Scientist: Our target is a RimI-like ribosomal protein S18 acetylase from Alphaproteobacteria. The site spans helices, strands and loops, and the binder is a nanobody.

The target sequence is: MLRRAIIADIPRLKIIRSSVVENVLGDASRVLDAHYEWFVVNPGIFLWKEQSEIVAFSAADPRDGSIWALFVLPEFESRGIGSALLEASCNVLKAAGLSRAWLTTDPGTRAERFYRNAGWEVVGTKNDELLLERIF

The starting nanobody is: QVQLQESGGGLVQAGGSLRLSCAASAATFDDLIVGWYRQAPGKERAAAAAALPGGLTFAADSVKGRFTISRDNAKNTVYLQMNSLKPEDTAVYYCAAVDLDNNGNLYWGQGTQVTVSS

This is the structural model for those sequences.
Amino acid sequence: MLRRAIIADIPRLKIIRSSVVENVLGDASRVLDAHYEWFVVNPGIFLWKEQSEIVAFSAADPRDGSIWALFVLPEFESRGIGSALLEASCNVLKAAGLSRAWLTTDPGTRAERFYRNAGWEVVGTKNDELLLERIF
Amino acid sequence: QVQLQESGGGLVQAGGSLRLSCAASAATFDDLIVGWYRQAPGKERAAAAAALPGGLTFAADSVKGRFTISRDNAKNTVYLQMNSLKPEDTAVYYCAAVDLDNNGNLYWGQGTQVTVSS
Repeated sequence: MLRRAIIADIPRLKIIRSSVVENVLGDASRVLDAHYEWFVVNPGIFLWKEQSEIVAFSAADPRDGSIWALFVLPEFESRGIGSALLEASCNVLKAAGLSRAWLTTDPGTRAERFYRNAGWEVVGTKNDELLLERIF
Repeated sequence: QVQLQESGGGLVQAGGSLRLSCAASAATFDDLIVGWYRQAPGKERAAAAAALPGGLTFAADSVKGRFTISRDNAKNTVYLQMNSLKPEDTAVYYCAAVDLDNNGNLYWGQGTQVTVSS
């Protein structure tokens, strides 16, 4: 069940992100509470609950047209949760006046295949990741 | 469900001004992203400007400096002030909203005609 996140949800969202992106090198530890706090309000983070547990979330950045986050716990993949969250975040970008969305993801991953199957197109690279775009 | 009511369209001479209003249902306004879109004859609907709940606003390059969007949460209303109007601004103007608390669904108003004569 999809709902808007509140500040109190942030600790759980961080756990979900860590569970999906284990062993990410670099400044991942510096993606801080302030980033989550900003997105909770600007304009919102969508989360998905199964029964009483938050298992996935997404957020869009209307300042630049990006998908800031889309994470689904592995046990809950292939249930349409990721597609529903991505659509909600794309609707945020549409409503903010963007004609397209972009994101980056690691090459050769399940995430890359997910986005390609959802109609996203690789248009280049950024910081050694694939740069994907969806035109609205 | 979100209901949107546009008003303020009409006929205006080039160089003139109009102010559009989009009134939204009271129960959901604080959680809405609200934007203005326009569809010129024979063209696809395109974004003009948007206002976020936190006060951030965005405008398309074609209208920057001429159109200003503002948001009045107390009145559940978003305004589009259109200045220095050009014949190319002739379009049906639609208010659109995303309800952050209802699956991120996108809702549209019925539209209001703006006609800019040369």

Colleague: All structures and outcomes here are computed, with no measured affinities behind them. Numbering runs sequentially along each chain, not by an antibody scheme. Every mutation is in the binder, and each mutant is compared with the template, the best design so far.

Scientist: What does L to G at position 56, in CDR2, do?

Colleague: It is predicted to be harmful. The leucine rests against target W38, and with glycine the nanobody cannot be placed reliably. That contact may matter in this background. The template stays.

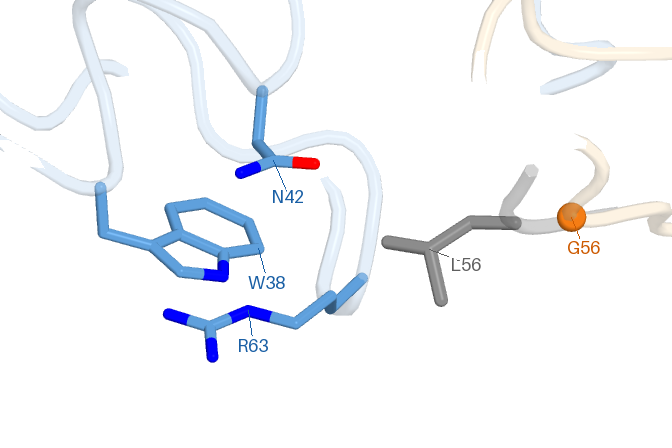
L to G at position 56, with the old side chain gray, the new residue orange, and target W38, N42 and R63 blue. Each close-up shows one of several predicted models, with close polar atoms joined by dashes; the text follows the consensus of the predictions, so the two can differ.

Scientist: And D to A at position 31, in CDR1?

Colleague: That is predicted to be helpful, and it becomes the template. The aspartate forms a salt bridge with target R4, which alanine only grazes. Binder D101 now pairs with R4 instead, and that arrangement may suit this design better.

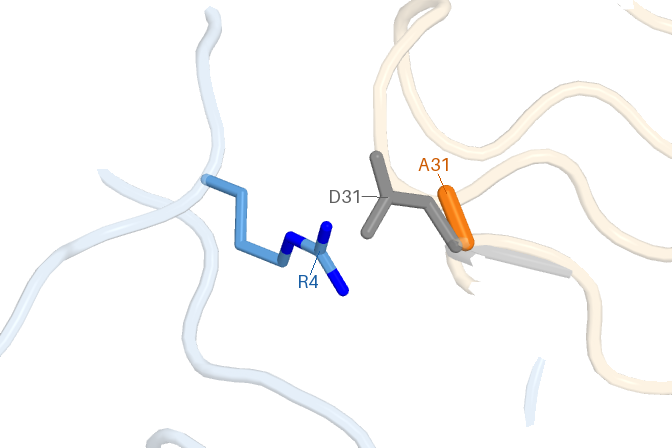
D to A at position 31, with target R4.

Scientist: How about V to I at position 98, in CDR3?

Colleague: It is predicted to be very harmful. Valine sits against N91, V92 and A95 on a target helix, while the mutant has no dependable binding pose. Isoleucine is only one carbon larger, which suggests little spare room. Valine stays.

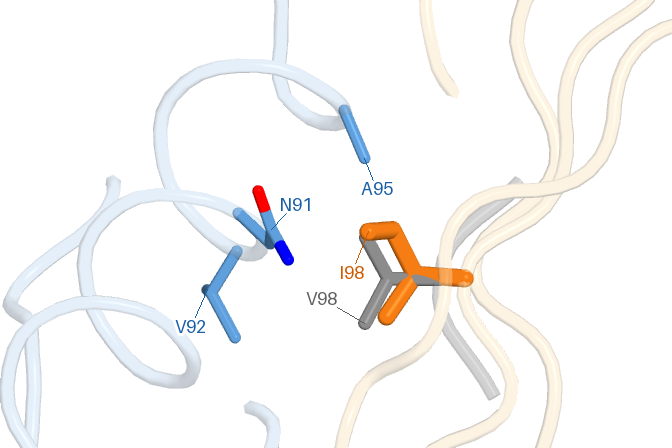
V to I at position 98, with target N91, V92 and A95.

Scientist: What about I to V at position 33, in CDR1, with G to L at position 54, in CDR2?

Colleague: The pair is predicted to be harmless but no improvement, so the template stands. The shorter valine keeps target P43 and A95 but loses V92. At position 54, glycine skims target V41 and N42, whereas leucine settles against V41. A loss and a gain in packing may cancel.

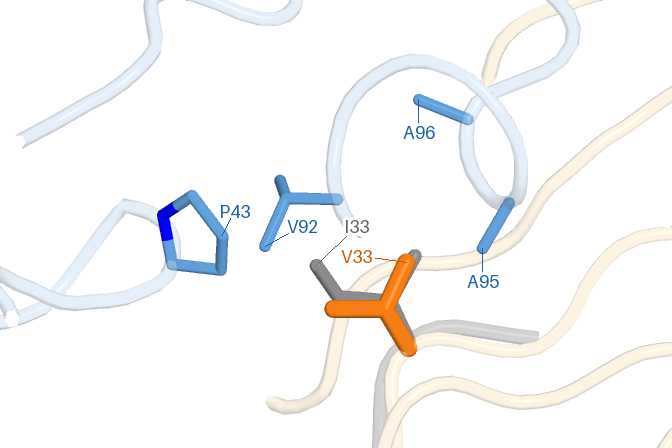
I to V at position 33, with target P43, V92, A95 and A96.

Scientist: Suppose L to G at position 56 comes with L to F at position 100, in CDR3?

Colleague: This mutant is predicted to be harmful and is dropped. Phenylalanine retains the leucine's contacts with target R4, P43 and F46 and adds G44 and V92. However, glycine gives up target W38 and R63, and binder D101 loses its salt bridge to target R4. Since the glycine also fares poorly alone, it is a plausible cause.

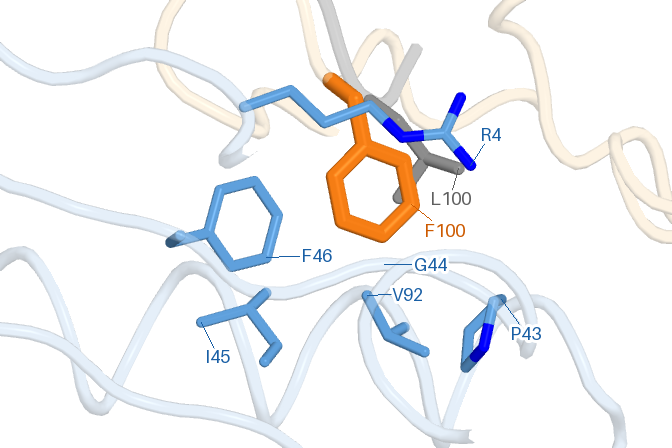
L to F at position 100, with target R4, P43, G44, F46 and V92.

Scientist: What happens with A to I at position 50 and L to Y at position 56, both in CDR2?

Colleague: They are predicted to be harmless, leaving things about level, and neither is kept. The larger side chains meet the same partners: target A96 for position 50, and target W38 and R63 for position 56. Binder G54 gains a backbone hydrogen bond to target V41, and binder L52 shifts from target P43 to N42. Binder I33 and V98 lose target A95 and N91, respectively. The added bulk seems merely to redistribute contacts.

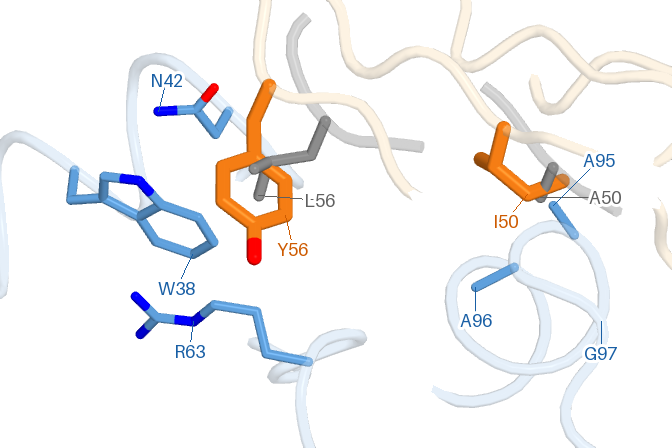
A to I at position 50 and L to Y at position 56, with target W38, R63 and A96.

Scientist: And I to V at position 33 together with L to F at position 100?

Colleague: This combination is predicted to be helpful, and both mutations enter the template. Valine keeps target P43 and A95 and trades V92 for A96. Phenylalanine again adds target G44 and V92 to R4, P43 and F46. Binder P53 gains target P43 and binder L106 gains target A95, although the binder's D101 salt bridge goes. Perhaps the smaller residue makes room for the ring beside target V92, but neither mutation appears alone, so the credit is shared.

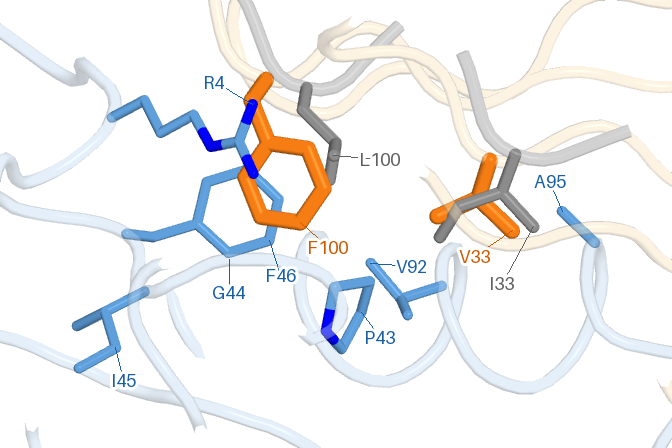
I to V at position 33 and L to F at position 100, with target R4, P43, F46, V92 and A95.

Scientist: What of L to F at position 52, in CDR2, with G to L at position 54?

Colleague: Together they are predicted to be harmful, so the template holds. The ring keeps target P43 and P62 and also reaches V92 and A96. Leucine at 54 leans on target V41, but without the backbone hydrogen bond that glycine makes there. Binder V33 loses target P43 and A95, and binder P53 also leaves P43. These losses may outweigh the new packing.

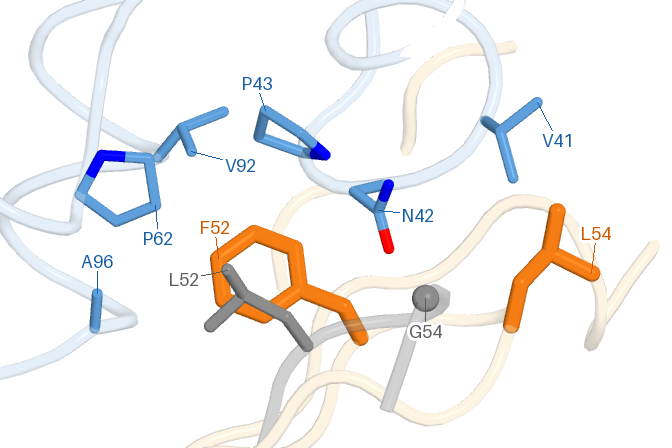
L to F at position 52 and G to L at position 54, with target V41, P43, P62, V92 and A96.

Scientist: And L to F at position 52 with L to G at position 56?

Colleague: That mutant is predicted to be very helpful and takes over as template. Phenylalanine adds target N42 to P43 and P62. Glycine surrenders target W38 and R63 and only brushes V41 and N42. Binder P53 gains target R4, binder F58 gains target A96, and the binder's own A96 gains target A95. Meanwhile, binder V33 loses target P43 and A95, and binder Y37 loses its hydrogen bond to the backbone of target K94.

Both mutations also occur in poorer mutants, so context seems decisive. Glycine's flexibility may let CDR2 settle around the ring.

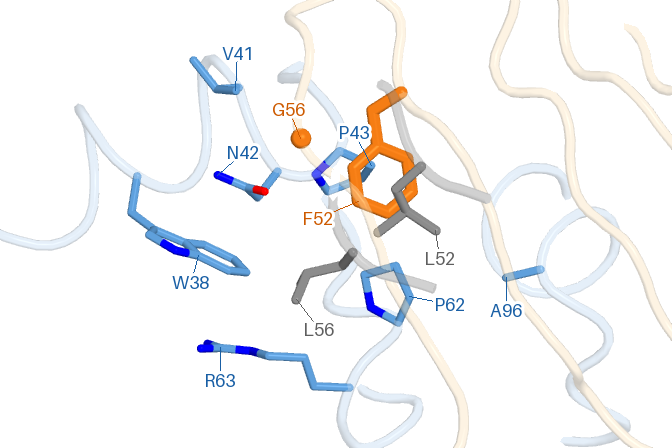
L to F at position 52 and L to G at position 56, with target W38, N42, P43, P62 and R63.

Scientist: How does T to N at position 28, in CDR1, fare with G to L at position 54?

Colleague: The pair is predicted to be very harmful and is discarded. Neither residue at 28 touches the target consistently. Glycine at 54 lightly meets target R4 and V41, while leucine lies against V41 alone. These contacts don't explain so large a drop.

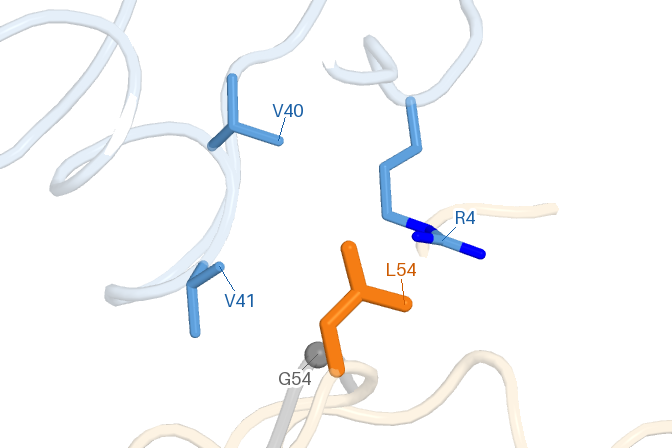
G to L at position 54, with target R4, V40 and V41.

Scientist: How does A to D at position 31 fare with G to L at position 54?

Colleague: These are predicted to be helpful, and both are carried forward. Alanine has no lasting target contact, whereas aspartate restores the salt bridge to target R4. Leucine now packs against both target R4 and V41, though binder F100 loses target P43. Arginine has a charged tip on a hydrocarbon stem, so an acid and a leucine could serve it together. With binder D101 no longer paired to it, aspartate at 31 may also be more useful than before.

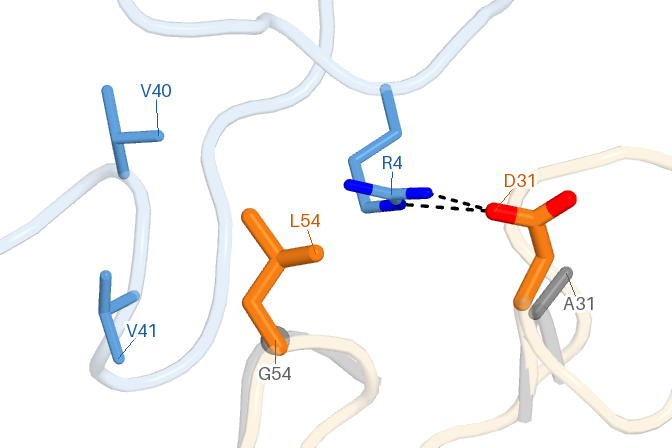
A to D at position 31 and G to L at position 54, with target R4, V40 and V41.

Scientist: What does A to F at position 97, in CDR3, do?

Colleague: It is predicted to be very harmful, so alanine stays. Alanine just reaches target A95, while phenylalanine finds no stable partner on the target. Binder framework residue A47 also loses its backbone hydrogen bond with target G97. The ring may disturb the nanobody's own packing and shift its binding face.

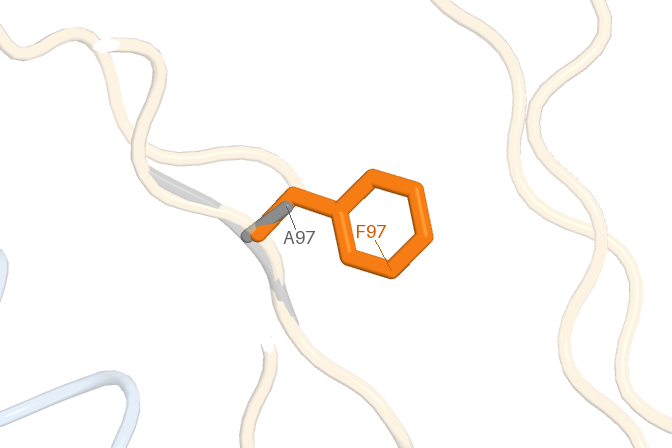
A to F at position 97, with no target residue near enough to draw.

Scientist: And G to D at position 55 with F to L at position 58, both in CDR2?

Colleague: They are predicted to be very harmful, and the template is unchanged. Glycine's faint contact with target V41 disappears with aspartate. Leucine holds target P62 and R63 but lacks the ring's reach to A96. Binder Y37 gains target K94 and binder V98 gains target A95, yet the hydrogen bond from binder A47 breaks and binder A96 leaves target A95. Lost loop flexibility, lost aromatic surface or both could be responsible.

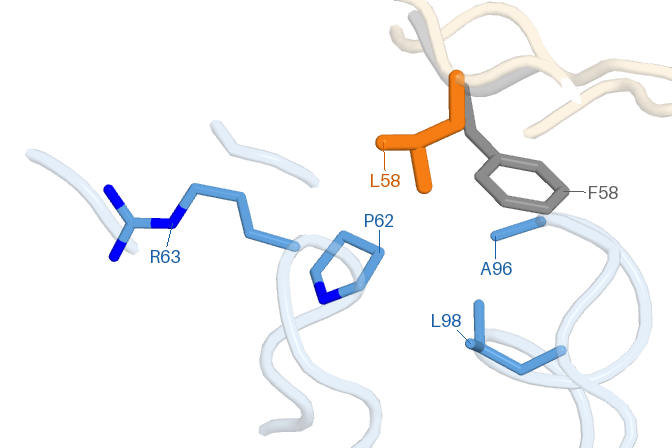
F to L at position 58, with the old binder overlaid on the new pose beside target P62, R63, A96 and L98.

Scientist: What about V to I at position 98 with G to Y at position 104, both in CDR3?

Colleague: This mutant is predicted to be very harmful and is set aside. In the template, valine rests on target N91 and V92, and the glycine backbone hydrogen-bonds to N91. The mutant yields no trustworthy pose. Crowding against the helix is plausible, but isoleucine alone is already damaging in an earlier template, so tyrosine's share is unknown.

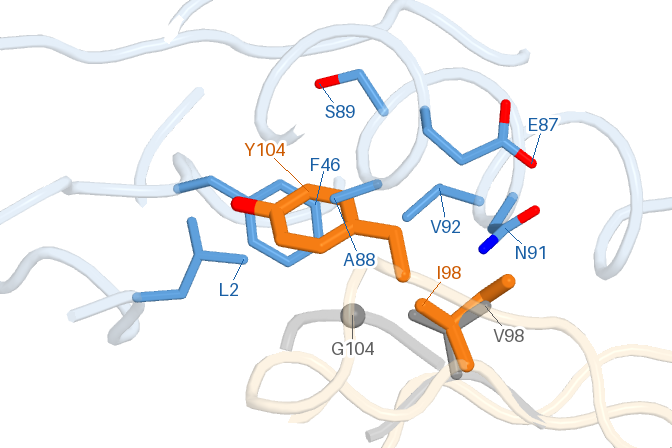
V to I at position 98 and G to Y at position 104, overlaid on the template's pose beside target A88, N91 and V92.

Scientist: And G to S at position 35, in CDR1?

Colleague: Serine is predicted to be very harmful, so glycine remains. Where glycine hardly meets target A95, serine packs against it and hydrogen-bonds to its backbone. Binder Y37 moves from target G97 to K94 and A95, and binder F100 regains target P43. But binder A47 loses its hydrogen bond to target G97, and binder A50 leaves target A96. A new local bond apparently comes at the expense of the wider fit.

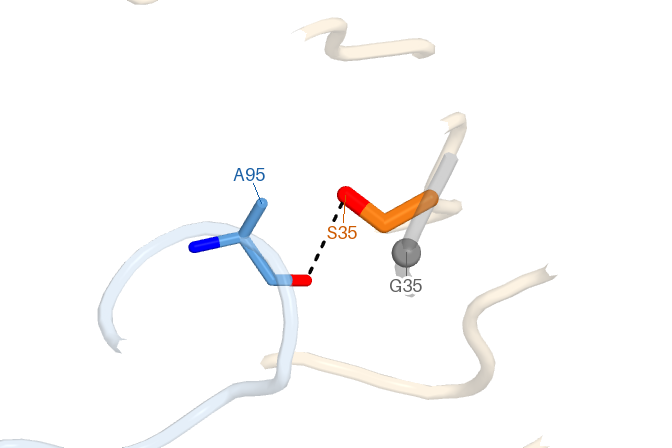
G to S at position 35, with target A95.

Scientist: Which design comes out best overall?

Colleague: The current template, which is predicted to bind far better than the start. It carries I to V at position 33, L to F at position 52, G to L at position 54, L to G at position 56 and L to F at position 100. Position 31 is back to aspartate, and the interface is modelled with confidence.

Its sequence is: QVQLQESGGGLVQAGGSLRLSCAASAATFDDLVVGWYRQAPGKERAAAAAAFPLGGTFAADSVKGRFTISRDNAKNTVYLQMNSLKPEDTAVYYCAAVDFDNNGNLYWGQGTQVTVSS

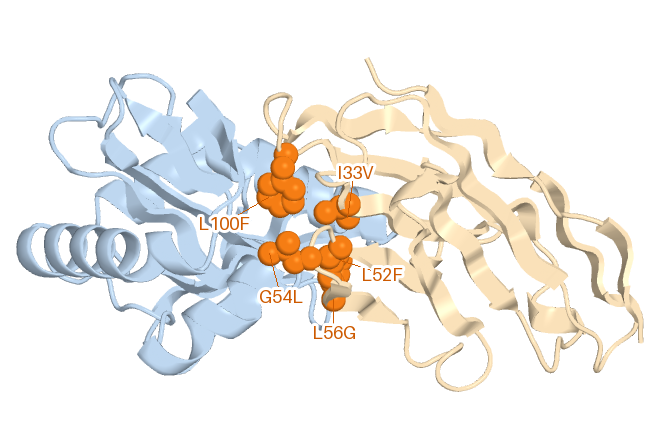
The whole complex, with the target pale blue, the binder pale orange and side chains that differ from the start as orange spheres.

Scientist: So what does this target want from a binder?

Colleague: The predictions favor aromatic rings against its loops: binder F52 on target N42, P43 and P62, binder F58 on target P62 and R63, and binder F100 on target G44 and neighboring R4 and F46. They favor these binder residues in pairs: F52 with flexible G56, F100 with the smaller V33, and acidic D31 with hydrophobic L54 around target R4.

Along the target helix from N91 to A96, they favor keeping binder G35, A97, V98 and G104 compact. Avoid added bulk there, and be wary of losing the backbone hydrogen bond between binder A47 and target G97, which is missing in several of the poorest mutants. Extra contacts alone do not ensure better predicted binding.